Designing a nanobody against PTS lactose/cellobiose transporter subunit IIA

How can a binder cover greasy side chains without stranding the charges beside them? This mostly helical site, on the PTS lactose/cellobiose transporter subunit IIA from Eubacteriales, mixes hydrophobic, acidic and basic residues. Burying a hydrocarbon generally pays, while burying a charge without a partner is costly. All structures and outcomes here reflect a prediction model's view of the interface, and none comes from the laboratory.

Target: MENLEITAVTLISNAGMAKSAAFEALQCVKSGSKEEAFKKLEEGDAYFSEAHRIHADLIQREAAGEDIKASLLMMHTEDQLNSAEMIRSLVRELIDVLI

Starting nanobody: QVQLVESGGGLVQAGGSLKVSCAASGRTFSDLSLAWFRQAPGKEREFVSGISYTGRTTYADSVKGRFTISRDNTKNTVSLQMDSLKPEDTAVYYCAAGYVFAKGLRNPDEYDYWGQGTQVTVSS

Folding the sequences together gives this model.
Amino acid sequence: MENLEITAVTLISNAGMAKSAAFEALQCVKSGSKEEAFKKLEEGDAYFSEAHRIHADLIQREAAGEDIKASLLMMHTEDQLNSAEMIRSLVRELIDVLI
Amino acid sequence: QVQLVESGGGLVQAGGSLKVSCAASGRTFSDLSLAWFRQAPGKEREFVSGISYTGRTTYADSVKGRFTISRDNTKNTVSLQMDSLKPEDTAVYYCAAGYVFAKGLRNPDEYDYWGQGTQVTVSS
Repeated sequence: MENLEITAVTLISNAGMAKSAAFEALQCVKSGSKEEAFKKLEEGDAYFSEAHRIHADLIQREAAGEDIKASLLMMHTEDQLNSAEMIRSLVRELIDVLI
Repeated sequence: QVQLVESGGGLVQAGGSLKVSCAASGRTFSDLSLAWFRQAPGKEREFVSGISYTGRTTYADSVKGRFTISRDNTKNTVSLQMDSLKPEDTAVYYCAAGYVFAKGLRNPDEYDYWGQGTQVTVSS
């Protein structure tokens, strides 16, 4: 039987790494490295895609009738995924405007 | 690597309209800023219009109000709608792409990737 705790932690970890990469991209701009900033955003996109894939799989399984139990940890996957997307979008806008 | 291919050039009467498009191949199109430059025979290449990766646009004064740049990240294309064309708009139009922020859109040195160009000719 799959351990949903490990699945949720993996999702949250990837979302966290996506957020970290976005903040690193902002730091690269302060040093004047445009290409390095975009590389960091690209790294973040890879982490976000993995988190999104895990989340999409869980949604599909629940829609197909699997009982995906709600928990504080599982609800945390939603807020971490949303915040990672929001931070990425905000950082991309700030980078475009600040330089 | 990014490869850019322009299309849509041609001959048009003064006062007419033309749309040029540029198709990009490769990943990361949504991270790239895109621009159109043009070069008439015997003249220096000049900036026409640019669009940043977040969609911010800039236009050369000579085309403002007549040209509209747009991008479609799902088709990996950037387009330039050119209205109210004048003979002075006759040039080879080049598509350019790079990791360029909004304030740098006018600078050709900021762009790493360039197309081969498409000829636009506006007759009197």

Numbering is sequential along each chain and follows no antibody scheme. Replacements are always in the nanobody, and each mutant is compared with the parent, the best design so far.

1. E110L replaces a CDR3 glutamate that forms a salt bridge with the target's Lys34. Computed binding goes down, and the model finds no reliable pose. Leucine cannot pair with a charge, so losing the bridge is a plausible cause.

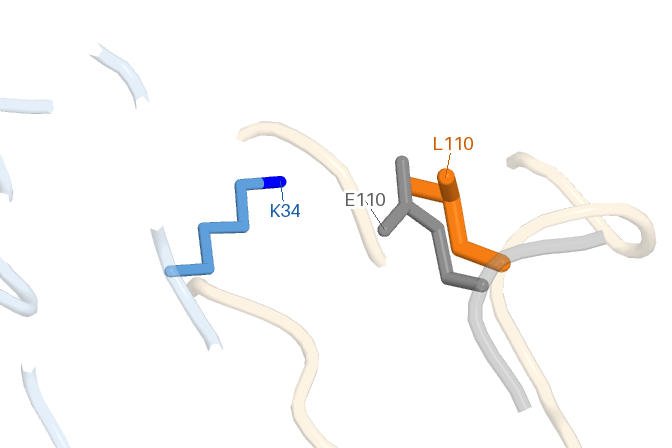
E110L near the target's Lys34, with the old side chain in gray, the new one in orange and target residues in blue. In every panel, a dashed line is a polar contact in that particular model; the text follows the consensus of the predictions, so the two can differ.

2. F101V removes a CDR3 ring that lies against the target's Val29, Lys34, Phe38, Ile95 and Ile99. The calculation favors this mutant, which becomes the parent. Valine keeps Ile95 and Ile99 and adds Asp96. Its shorter reach does not explain the gain, though a compact side chain may let the loop settle better.

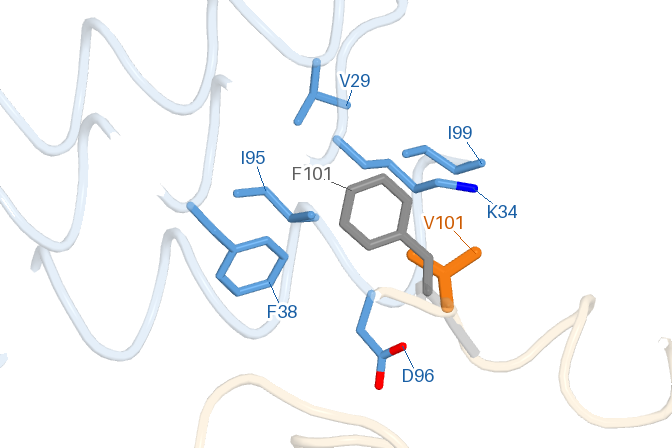
F101V among the target's Val29, Lys34, Phe38, Ile95, Asp96 and Ile99.

3. A102K changes a CDR3 alanine that touches the target's Asp96 and hydrogen-bonds to it through the backbone. By the model, the mutant is less likely to bind. Its placement is uncertain, and lysine may be hard to accommodate in this particular parent.

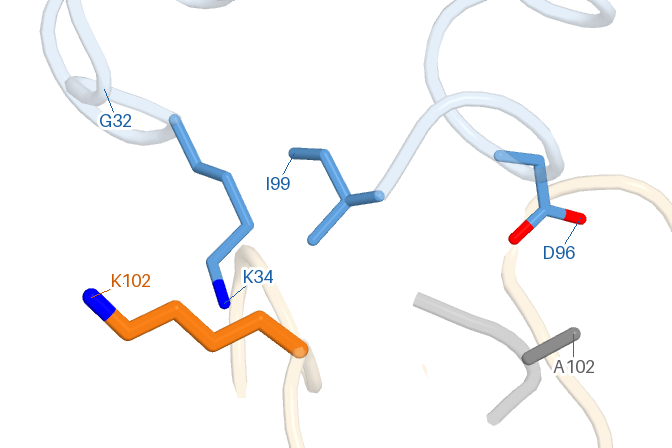
A102K laid onto the parent's pose, near the target's Lys34, Asp96 and Ile99.

4. Y99F and K103Y come together in CDR3. Tyr99 rests on the target's Glu35 and Phe38, while Lys103 touches the target's Ile99 and hydrogen-bonds to its backbone. Computed binding falls sharply. No dependable pose emerges, and the loss could stem from the missing hydroxyl, the missing lysine or both.

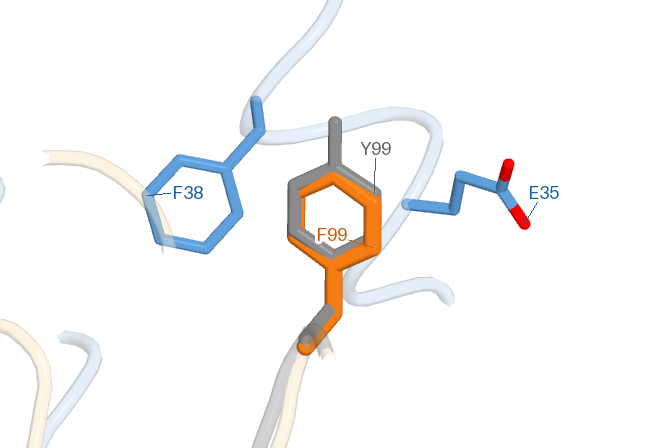
Y99F laid onto the parent's pose, beside the target's Glu35 and Phe38.

5. D31V in CDR1 is paired with G104R in CDR3. Asp31 touches the target's Phe38 and bridges to Arg92, whereas Gly104 has no steady contact. The pair is strongly favored by the calculation and is carried forward. Val31 meets the target's Leu41 and Glu42, while Arg104 finds no lasting partner. The binder's Thr28 gains packing and hydrogen bonds with Glu42, although its Arg56 loses a bridge to Asp96 and its Tyr99 leaves Glu35. Removing an acid near Glu42 may help CDR1 settle, but neither replacement is tested alone.

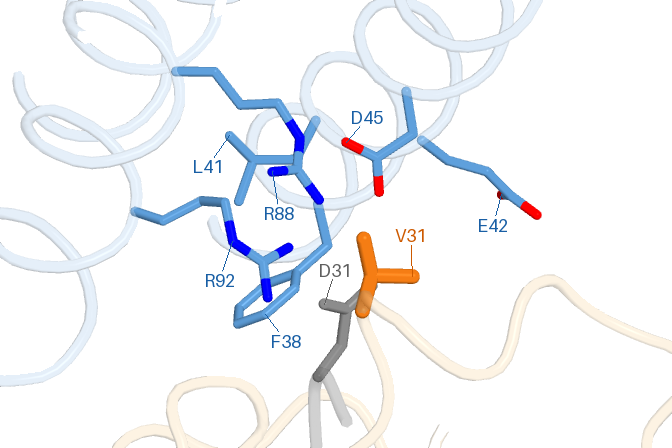
D31V with the target's Phe38, Leu41, Glu42, Asp45 and Arg92.

6. Y53R replaces a CDR2 tyrosine that packs against the target's Phe38, Leu41, Arg92 and Asp96, with hydrogen bonds to Arg92 and Asp96. The model judges binding far less likely and cannot place the nanobody with confidence. A positive charge probably suits neither the hydrophobic residues nor neighboring Arg92.

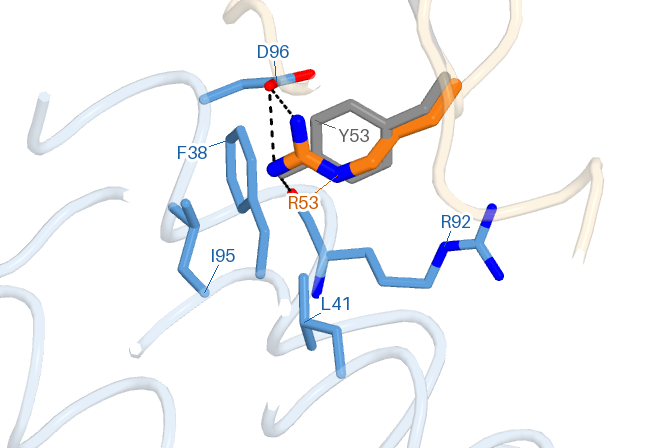
Y53R near the target's Phe38, Leu41, Arg92, Ile95 and Asp96.

7. S30D and Y53M alter that same tyrosine and a CDR1 serine, which hydrogen-bonds to the target's Asp45 and, through its backbone, to Arg92. Computed binding goes down. Met53 keeps the packing and adds Ile95, but Asp30 puts a negative charge beside Asp45. The binder's Thr28 and Lys103 also lose their hydrogen bonds to the target. Repulsion is a reasonable suspect, though methionine may contribute.

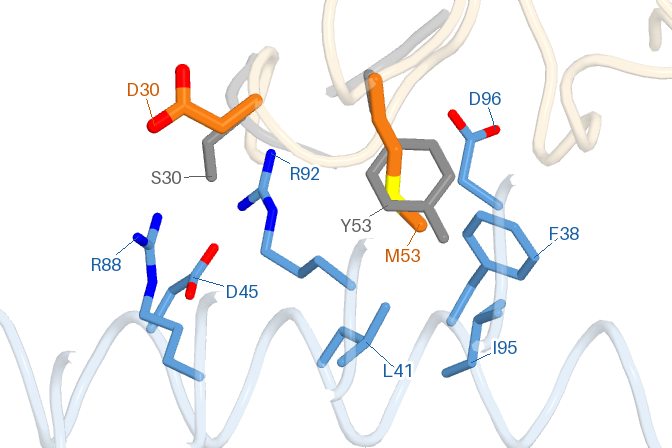
Y53M and S30D with the target's Phe38, Leu41, Asp45, Arg92, Ile95 and Asp96.

8. S30Y and V101H replace the serine bonded to the target's Asp45 and the valine now touching its Phe38, Ile95 and Asp96. The calculation strongly disfavors the mutant and yields no trustworthy pose. Tyrosine may crowd CDR1, or histidine may be too large and polar for its surroundings.

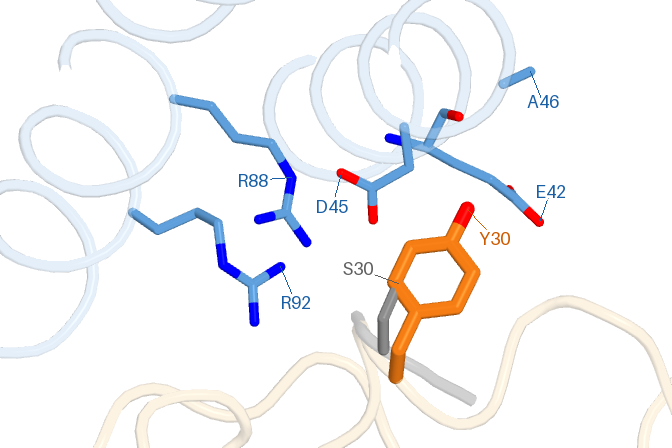
S30Y laid onto the parent's pose, near the target's Glu42, Asp45, Arg88 and Arg92.

9. V31K exchanges the valine resting on the target's Leu41 and Glu42 for lysine. Computed binding drops steeply. Lys31 touches Asp45 instead, without a salt bridge, and Glu42 loses its bridge to the binder's Arg27 and its hydrogen bonds to Thr28. Despite the nearby acids, this position seems to suit a short, uncharged side chain.

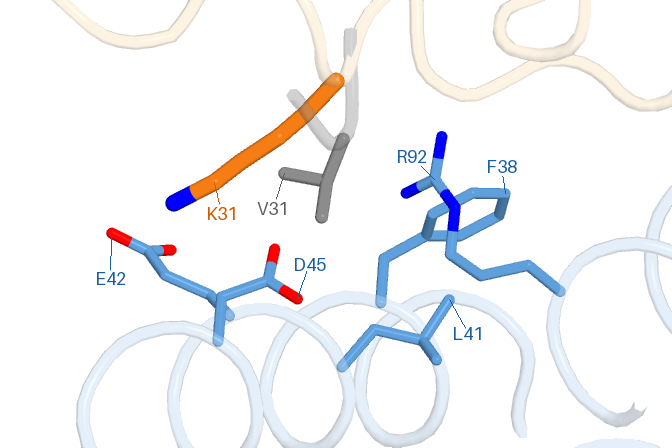
V31K among the target's Phe38, Leu41, Glu42, Asp45 and Arg92.

10. Y53W enlarges the ring lying on the target's Phe38, Leu41, Arg92 and Asp96. This mutant is much less likely to bind, by the model. Tryptophan reaches Ile95 but loses Leu41 and the tyrosine's hydrogen bonds to the target backbone, and the binder's Thr28 stops bonding to Glu42. The extra bulk may disturb neighboring CDR1.

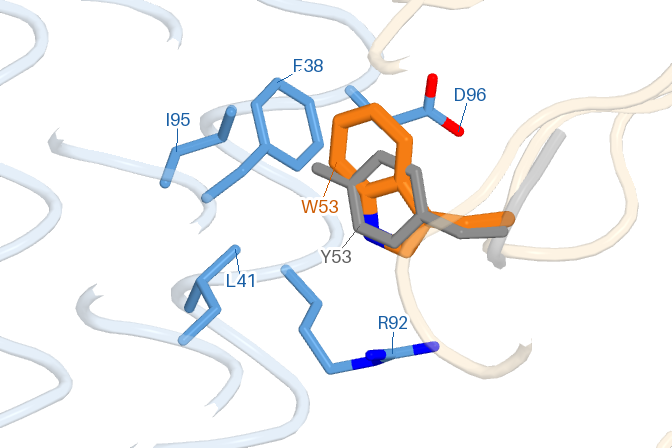
Y53W with the target's Phe38, Leu41, Arg92, Ile95 and Asp96.

11. Y53F removes only the hydroxyl from that tyrosine, whose side chain hydrogen-bonds to the target backbone at Arg92 and Asp96. Computed binding goes up, making this the new parent. Phe53 gives up those bonds but retains the packing and its own backbone bond to Arg92, and it adds Ile95. The binder's Ala102 stops packing against Asp96. The pocket apparently prefers a nonpolar ring of this size, perhaps because the hydroxyl's bonds do not repay its burial.

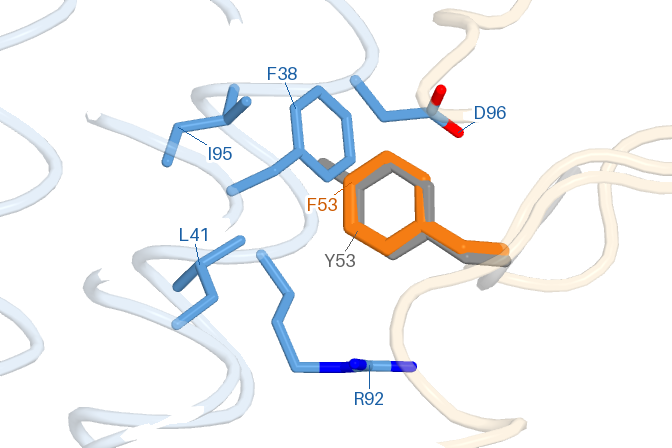
Y53F among the target's Phe38, Leu41, Arg92, Ile95 and Asp96.

12. A102K returns in the current parent, where alanine holds the target's Asp96 only by a backbone hydrogen bond. Computed binding is about the same, and alanine stays. Lysine keeps that bond, adds another between backbones and touches Val97, to no net benefit. The contrast with mutant 3 suggests that a replacement's cost depends on the surrounding design.

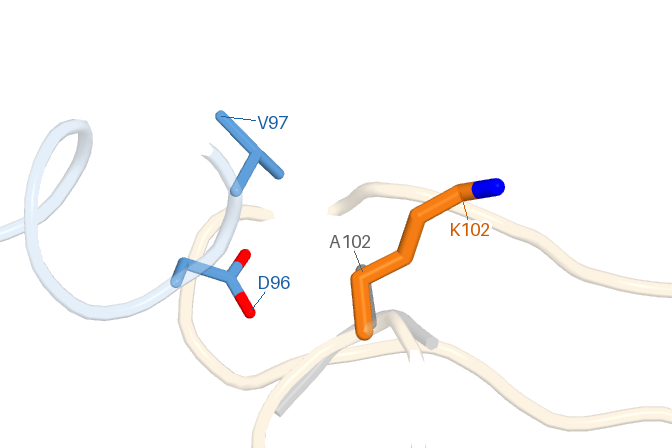
A102K beside the target's Asp96 and Val97.

13. S52K and Y99K introduce two lysines. Ser52 in CDR2 hydrogen-bonds to the target's Asp96, while Tyr99 covers Phe38 and bonds to Lys34 through its backbone. By the model, binding becomes far less likely, with no settled pose. Lys52 may be too long for serine's place, and Lys99 may trade ring packing for repulsion from Lys34, but their effects cannot be separated.

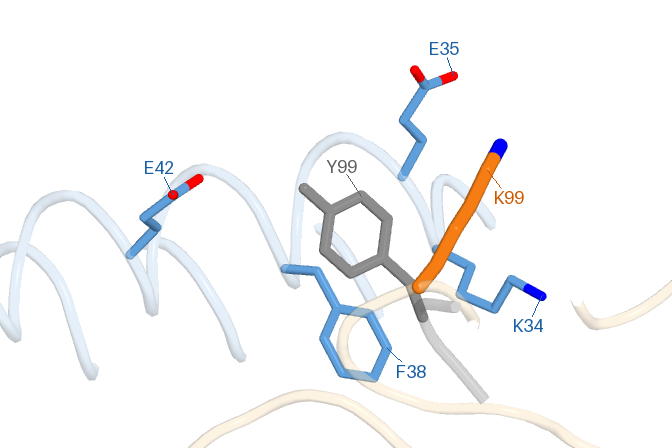
Y99K laid onto the parent's pose, near the target's Lys34, Glu35, Phe38 and Glu42.

14. R104N removes a positive charge lying close to the target's Lys34. The calculation shows no clear preference, so arginine remains. Asn104 makes no steady contact. Arginine thus seems dispensable, which hints that D31V matters more in mutant 5, although a benefit from replacing glycine remains possible.

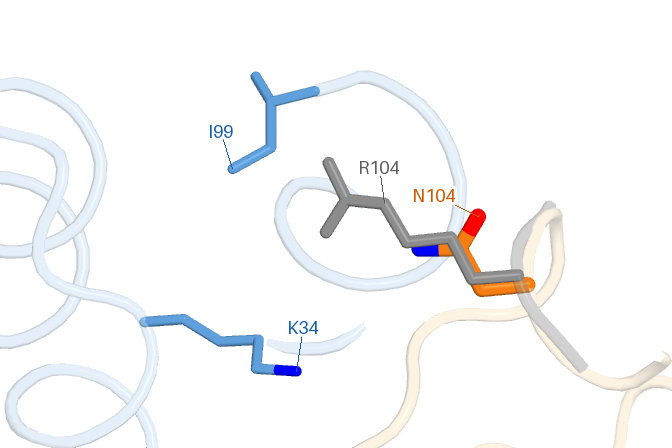
R104N near the target's Lys34 and Ile99.

15. R27K changes a CDR1 arginine that forms a salt bridge with the target's Glu42. Computed binding holds roughly level, and the parent is kept. Lysine only grazes Glu42, suggesting that the bridge contributes little.

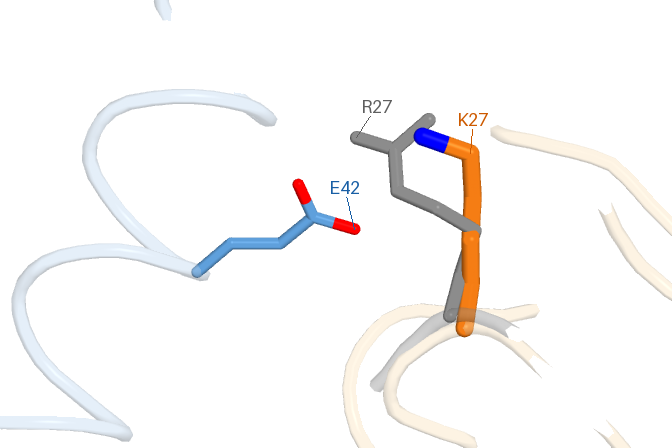
R27K beside the target's Glu42.

16. F53D puts an acid in place of the ring contacting the target's Phe38, Leu41, Arg92, Ile95 and Asp96. The mutant is heavily disfavored by the calculation. Asp53 bridges to Arg92, but the pose shifts. The binder's Tyr99 regains Glu35, while its Ser30 and Ser52 lose their hydrogen bonds to the target. A salt bridge apparently cannot make up for the lost hydrophobic packing.

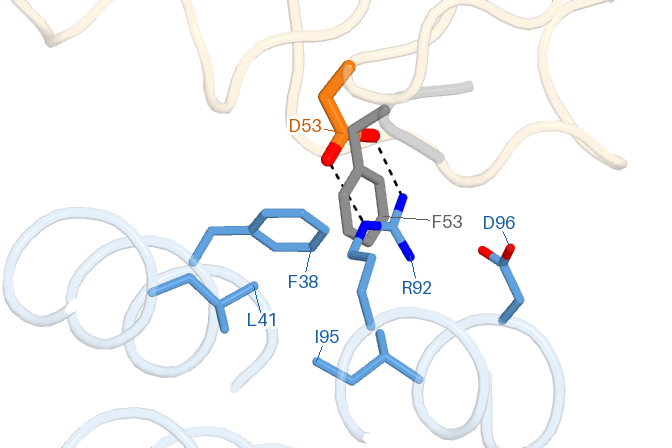
F53D with the target's Phe38, Leu41, Arg92, Ile95 and Asp96.

17. R27S removes both length and charge from the arginine paired with the target's Glu42. Computed binding is essentially unchanged, and arginine is retained. Serine makes only glancing contact, again implying that this bridge is optional.

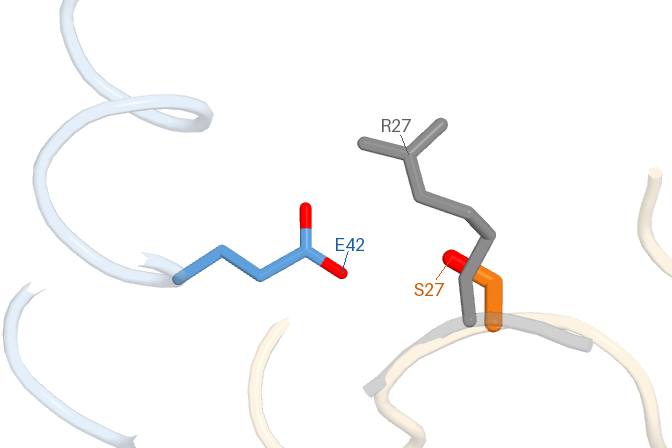
R27S beside the target's Glu42.

The best design overall is mutant 11, which carries D31V, Y53F, F101V and G104R. The calculation favors it greatly over the start and predicts its interface with confidence.

Final nanobody: QVQLVESGGGLVQAGGSLKVSCAASGRTFSVLSLAWFRQAPGKEREFVSGISFTGRTTYADSVKGRFTISRDNTKNTVSLQMDSLKPEDTAVYYCAAGYVVAKRLRNPDEYDYWGQGTQVTVSS

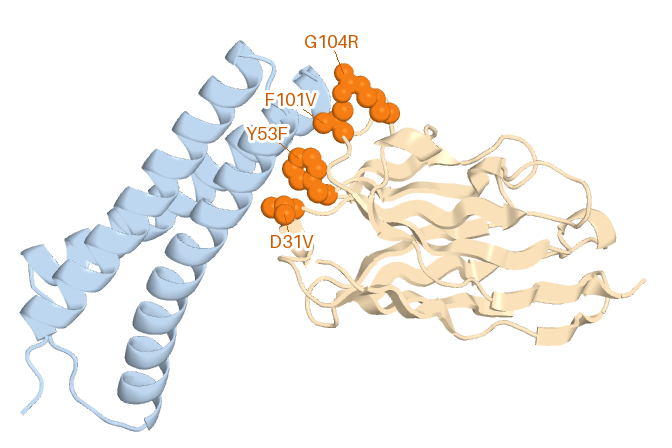
The final complex, with the target in pale blue, the binder in pale orange and the side chains that differ from the start as orange spheres.

The predictions favor a hydrophobic core over the target's Phe38, Leu41 and Ile95. Phenylalanine is the best residue tried at binder position 53, and compact valines suit positions 31 and 101. Around this core, the favored design keeps small hydrogen-bonding residues: Thr28 for the target's Glu42, Ser30 for Asp45, and Ser52 and Thr54 for Asp96. It also keeps Tyr99 on Phe38, Lys103 on Ile99, Arg56 paired with Glu93 and Asp96, and Glu110 paired with Lys34. Of these supporting residues, only Glu110 is tested alone.

Binder positions 27 and 104 tolerate the replacements tried, and 102 accepts lysine only in the later parent. The predictions argue against a charge or an oversized ring at 53, lysine at 31, leucine at 110 and, less certainly, an acid or bulky residue at 30. On this site, a well-fitted nonpolar side chain appears to be worth more than an added charge.